User: The target is a DUF1232 domain-containing protein from Fulvivirgaceae.

Target sequence: MAKNVFFDIAIKKASGVLGKKGRLVMLLSKLAMKLRTVNWKDIKTGEVKENFFTLGRLLKAYALGHYREIPWKPLLLLTAAVIYFVNPIDFLPDWIPGIGLTDDIGILMSVFTSFSSEINKFIAWEKSRIFTS

Starting minibinder: SKKKKKKEIKKLFKEFQKLQKKMVENNDDDDVDDKELKELLELKEKIKRFFEENGLDDDEEIYENYKIVQLV

A model of the two together, with the target as the first chain:
Amino acid sequence: MAKNVFFDIAIKKASGVLGKKGRLVMLLSKLAMKLRTVNWKDIKTGEVKENFFTLGRLLKAYALGHYREIPWKPLLLLTAAVIYFVNPIDFLPDWIPGIGLTDDIGILMSVFTSFSSEINKFIAWEKSRIFTS
Amino acid sequence: SKKKKKKEIKKLFKEFQKLQKKMVENNDDDDVDDKELKELLELKEKIKRFFEENGLDDDEEIYENYKIVQLV
Repeated sequence: MAKNVFFDIAIKKASGVLGKKGRLVMLLSKLAMKLRTVNWKDIKTGEVKENFFTLGRLLKAYALGHYREIPWKPLLLLTAAVIYFVNPIDFLPDWIPGIGLTDDIGILMSVFTSFSSEINKFIAWEKSRIFTS
Repeated sequence: SKKKKKKEIKKLFKEFQKLQKKMVENNDDDDVDDKELKELLELKEKIKRFFEENGLDDDEEIYENYKIVQLV
């Protein structure tokens, strides 16, 4: 599977973000801003939107120390997906419409599919907390 | 009235968005300004209390914005 150069940069940044609580909080704020500004009218982008809400909750629970039952590699790559999603691409003065979104969606869906078991494990954990609270 | 309460929480959402923009624009992702973060989290909590006390979960747009605020 060919990796996108911008995603490789996000992977490198992910270890630094996970190592510092303040950086993780900043990433969550950037995610919140991005979720508000993207046009989510396509059905396919709706799936991406829901996964990013779930990832945001996972990373917040991780930052707070409430959820640590995720191996490092899935955590790193899911964090990289968030970084990739929120990062602006600044080397083109006038973006070709849709090119970043098309590649982003494909890469993001591949990551979500590859780690769907870890995402579902978090959802089950989160659900059990709500029920017992 | 419920209409007035929905108008007020929308103002709070806009205030929250302004604080987020300032925080992101003032920082290079390496540093977190504790004062800015404290202000943001205080407004997040105010929005949570206002949303819960006024039963605003019946409006889809307001609930969506509430979920976004609570990610932080």

All structures and changes in binding here are computed predictions, not laboratory measurements.

What does K44L do? The binder's K44, in helix 2, sits near the target's like-charged K60.

Model: Predicted binding is weaker, so the parent sequence stays. L44 hardly reaches K60, and the binder's I68 loses target L35, though its D31 gains a salt bridge to target K20. Removing a repulsion might be expected to help, and the contacts don't clearly explain the result.

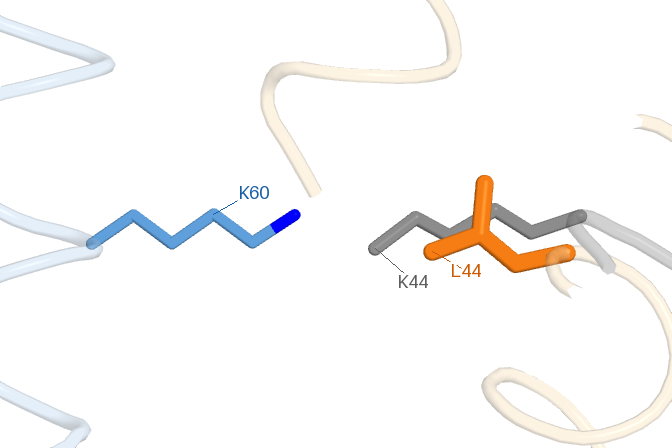
K44L beside target K60, with the old side chain gray, the new one orange and target residues blue. In every panel, a dashed line is a polar contact in that particular model; only those that persist from model to model count as bonds in the text.

User: And L71D? In helix 3, L71 rests against target F53 and G56.

Model: This design has much weaker predicted binding and is dropped. It cannot be placed reliably on the target, probably because a charged carboxylate is costly to bury against a nonpolar patch.

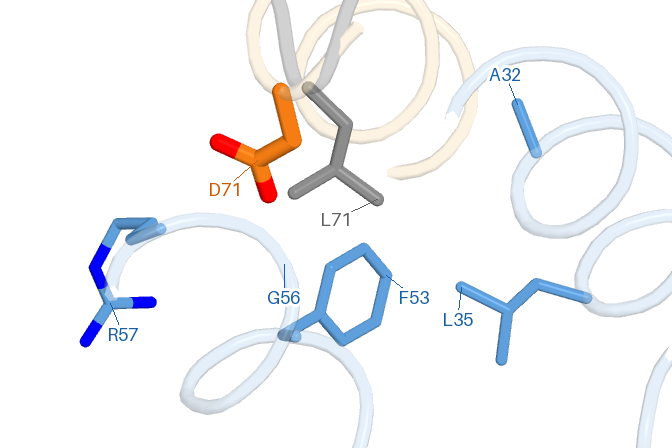
L71D with target A32, L35, F53, G56 and R57.

User: What about D29E, where the binder's loop just grazes target R23?

Model: Predicted binding is essentially unchanged, and D29 stays. E29 forms salt bridges with target K13 and K30 but also approaches target D90, so attraction and repulsion may cancel.

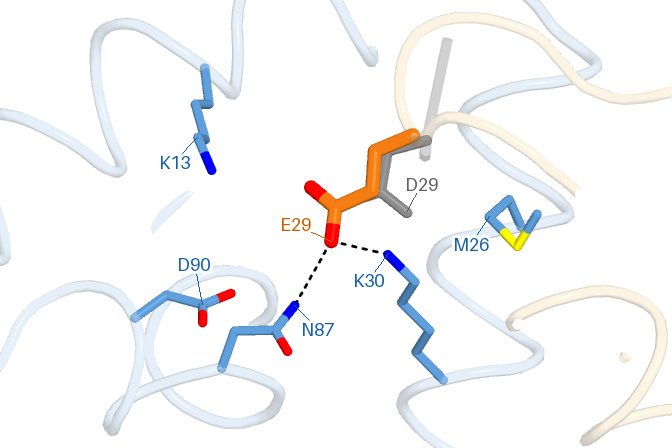
D29E with target K13, M26, K30, N87 and D90.

User: K67, in helix 3, lies against target F53. How does K67R fare?

Model: It strengthens predicted binding and joins the parent sequence. R67 keeps the F53 contact and adds a salt bridge to target E50. Arginine's longer reach likely permits that pairing, which seems to outweigh the nearby positive charge of target R57.

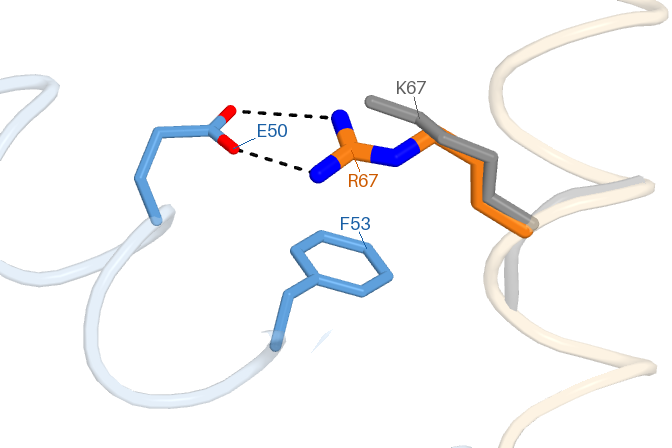
K67R with target E50 and F53.

User: What happens with D31W/R67M? D31, in the loop, touches target G22, while R67 has those E50 and F53 contacts.

Model: The pair is set aside, with far weaker predicted binding. W31 only brushes target M26, and M67 keeps F53 but cannot form the salt bridge. Either substitution could be responsible.

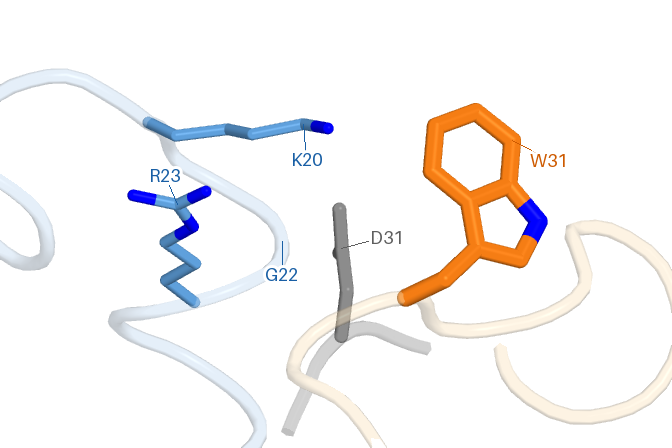
D31W with target K20, G22 and R23.

User: In helix 1, V24 contacts target K30. What about V24I?

Model: There is little difference in predicted binding, so valine remains. I24 touches target M26 and M33 as well as K30, but the extra contact brings no evident benefit.

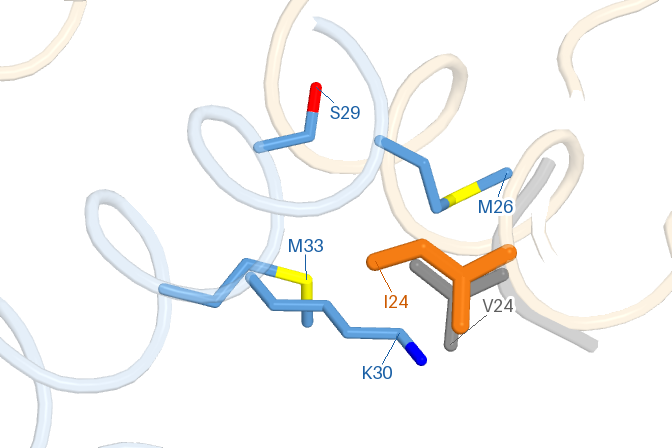
V24I with target M26, S29, K30 and M33.

User: How about D28G/D31P in the loop? D28 has no lasting target contact, and D31 touches target G22.

Model: Predicted binding is stronger, and both enter the parent sequence. G28 makes a backbone hydrogen bond to target K30, while P31 nestles against target K20, G22 and R23. The binder's V32 gains a backbone-to-backbone hydrogen bond with G22, and D29 takes over from D30 in pairing with K30. Glycine's freedom and proline's rigidity may together shape a better-fitting loop, but their shares cannot be separated.

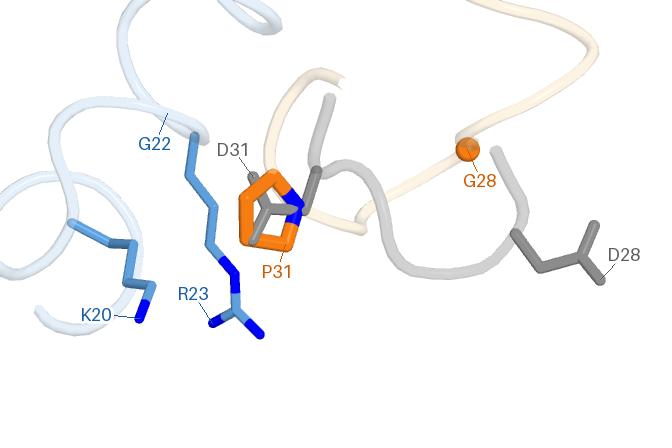
D28G/D31P with target K20, G22 and R23.

User: L71 now touches target L31, A32, F53 and G56. What does L71V do?

Model: It leaves predicted binding about the same and is not adopted. V71 loses G56 but holds the others, suggesting that a smaller hydrophobic side chain suffices.

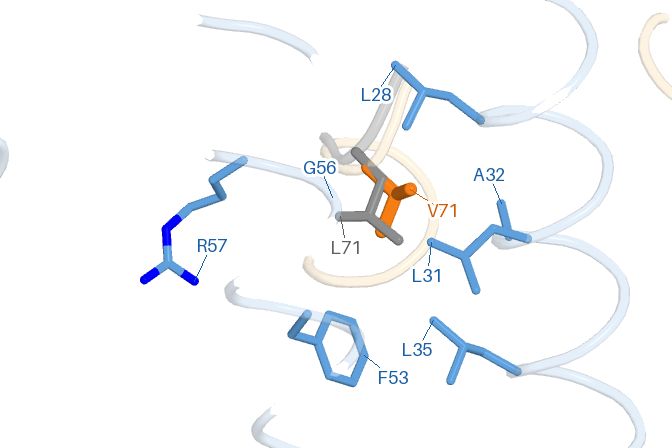
L71V with target L28, L31, A32, L35, F53, G56 and R57.

User: And P31Y/L71V? P31 sits against target K20, G22 and R23, and L71 occupies that same nonpolar patch.

Model: Together they weaken predicted binding, so neither is kept. Y31 makes only glancing contact with target M26, and the backbone hydrogen bonds from the binder's G28 and V32 disappear, despite new polar contacts elsewhere. Since L71V alone is neutral, replacing the proline is the likelier cause.

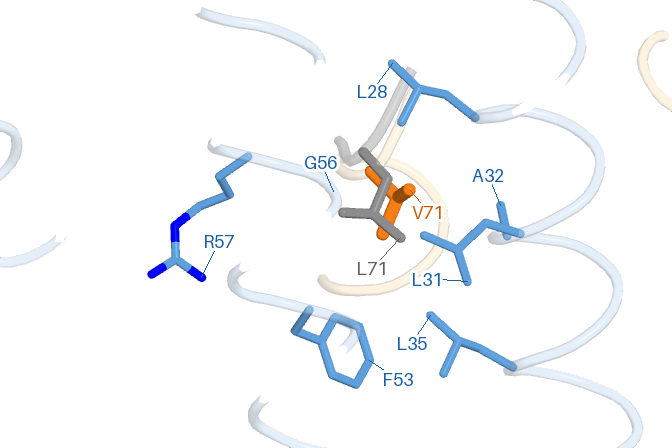
L71V with target L28, L31, A32, L35, F53, G56 and R57.

User: What about V32L/L71W? V32 hydrogen-bonds to the backbone of target G22 and touches G22, V25 and M26, while L71 meets target L31, A32, F53 and G56.

Model: Predicted binding is far weaker, and the parent sequence stands. No dependable bound arrangement emerges. Both side chains grow, so crowding is plausible, but it could arise at either site.

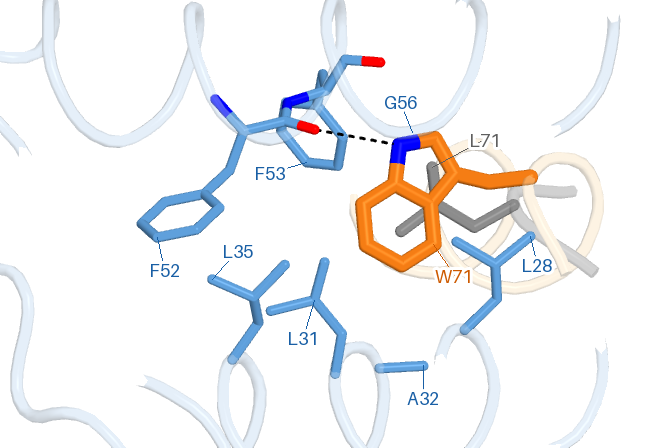
L71W with target L28, L31, A32, L35, F52, F53 and G56.

User: And L71M alone, starting from the same leucine contacts?

Model: Methionine gives weaker predicted binding and is discarded. It keeps those contacts and adds target L35, yet the binder's loop loses the G28 hydrogen bond and P31's contact with target K20. The longer side chain may shift the whole binder at the loop's expense.

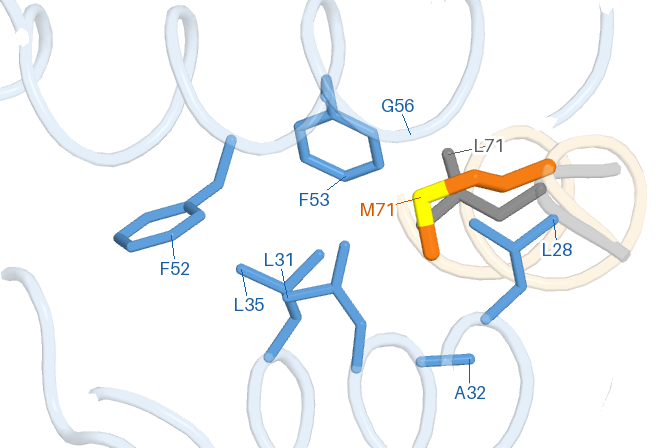
L71M with target L28, L31, A32, L35, F52, F53 and G56.

User: How does P31T fare, given the proline's contacts with target K20, G22 and R23?

Model: Predicted binding weakens, so proline stays. T31 scarcely meets G22, and the binder's G28 and V32 lose their backbone hydrogen bonds. Tyrosine has a similar effect, which suggests that proline's ring holds the loop in position.

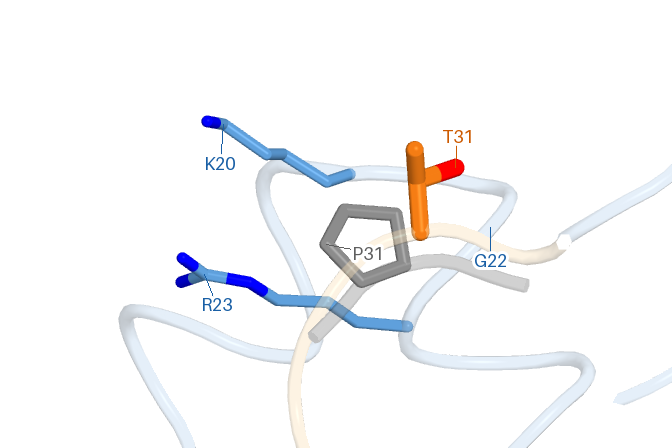
P31T with target K20, G22 and R23.

User: What of Q20V/N27I in helix 1? Q20 hydrogen-bonds to target S29 and touches M33, and N27 lies against target M26.

Model: The result is much weaker predicted binding, and neither carries forward. V20 touches S29 and M33, and I27 still meets M26, but the S29 hydrogen bond is gone, as are the loop's backbone bonds. Losing a polar partner for S29 may matter, though the substitutions are not tested separately.

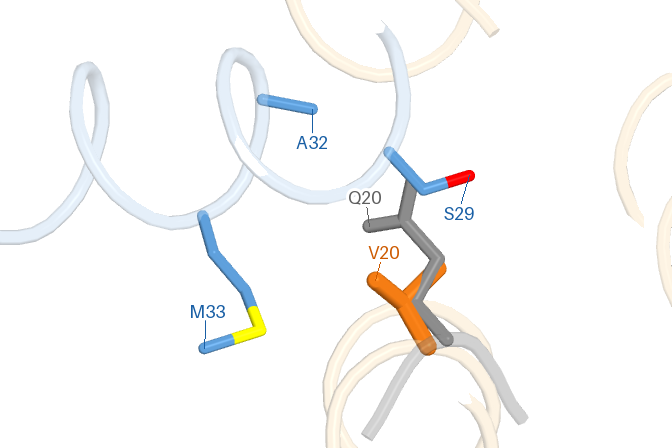
Q20V with target S29, A32 and M33.

User: G28 bonds through its backbone to target K30. What does G28Y do?

Model: This design is weaker in predicted binding, so glycine remains. Y28 leans on K30 in place of the hydrogen bond, and the binder's P31 loses target K20. The loop may need a backbone shape that glycine adopts more easily.

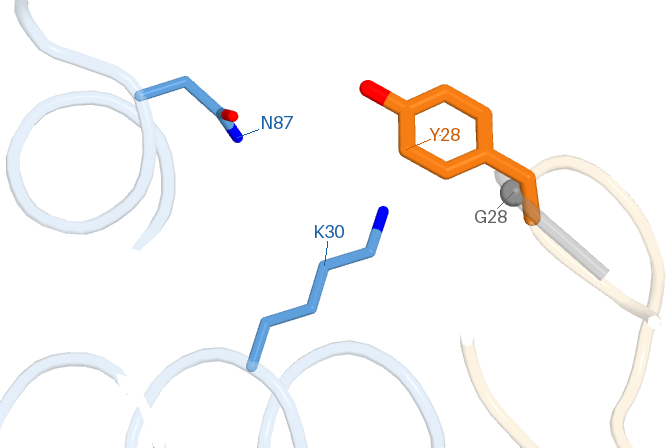
G28Y with target K30 and N87.

User: And Q20N, where the glutamine bonds to target S29 and touches M33?

Model: Predicted binding becomes stronger, and N20 joins the parent sequence. It gives up M33 but sits against S29, hydrogen-bonding to both its side chain and its backbone. The binder's V24 also reaches S29. The shorter amide probably fits this close approach better.

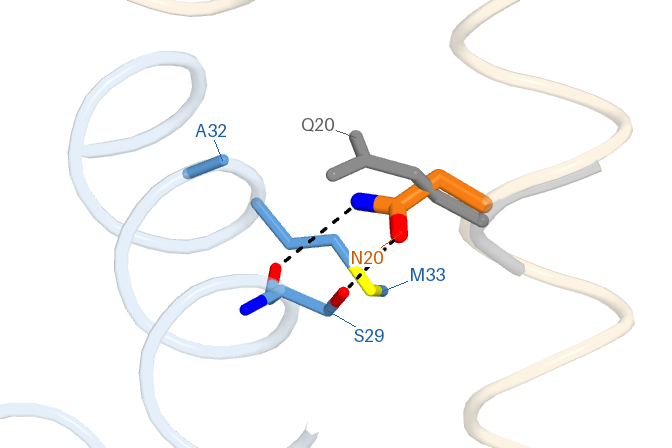
Q20N with target S29, A32 and M33.

User: The binder's D29 has a salt bridge with target K30. What about D29S?

Model: With serine, predicted binding is weaker, so aspartate is retained. The serine still hydrogen-bonds to K30, but the binder's P31 loses target R23 and V32 loses its backbone bond to target G22. Negative charge seems to help anchor the loop, consistent with glutamate being tolerated earlier.

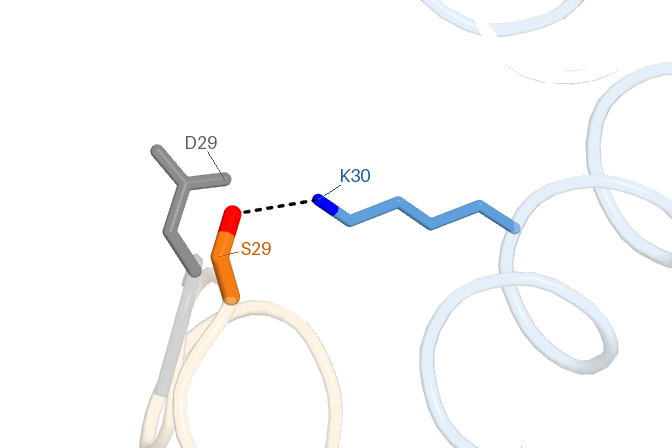
D29S with target K30.

User: Which design is best overall?

Model: The one carrying Q20N/D28G/D31P/K67R, which has a confidently modelled interface and much stronger predicted binding than the start.

Final sequence: SKKKKKKEIKKLFKEFQKLNKKMVENNGDDPVDDKELKELLELKEKIKRFFEENGLDDDEEIYENYRIVQLV

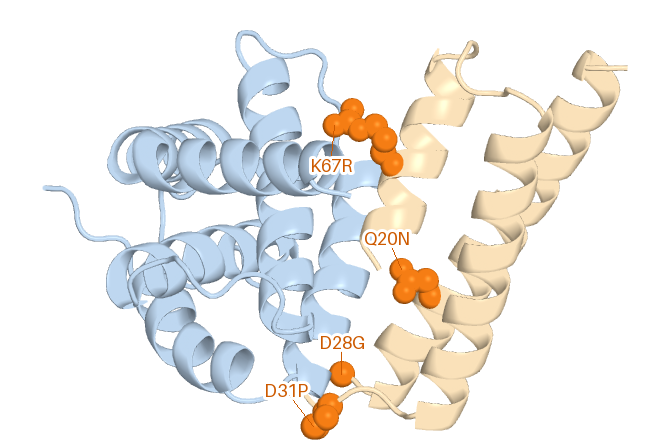
The final complex, with the target pale blue, the binder pale orange and side chains that differ from the start as orange spheres.

User: So what does this target want from a binder?

Model: In helix 1, the predictions favor a short amide at position 20 to bond with target S29, and valine or isoleucine at 24 against target M26, K30 and M33.

In the loop, they favor glycine at 28 and an acidic residue at 29, both engaging target K30. Proline at 31 fits against target K20, G22 and R23, with the binder's V32 bonding to the G22 backbone.

In helix 3, they favor arginine at 67 to pair with target E50, and leucine or valine at 71 beside target L31 and F53. The binder's E64 also pairs with target K49, and its I68 contacts target A32, L35, R36 and F53, though neither is varied.

They argue against aspartate or methionine at 71, leucine at 44, tyrosine at 28, serine at 29 and replacing P31. The pairs D31W/R67M, V32L/L71W and Q20V/N27I fare especially poorly. Added hydrophobic contact alone is no reliable gain, and designs that lose the loop's backbone hydrogen bonds consistently have weaker predicted binding.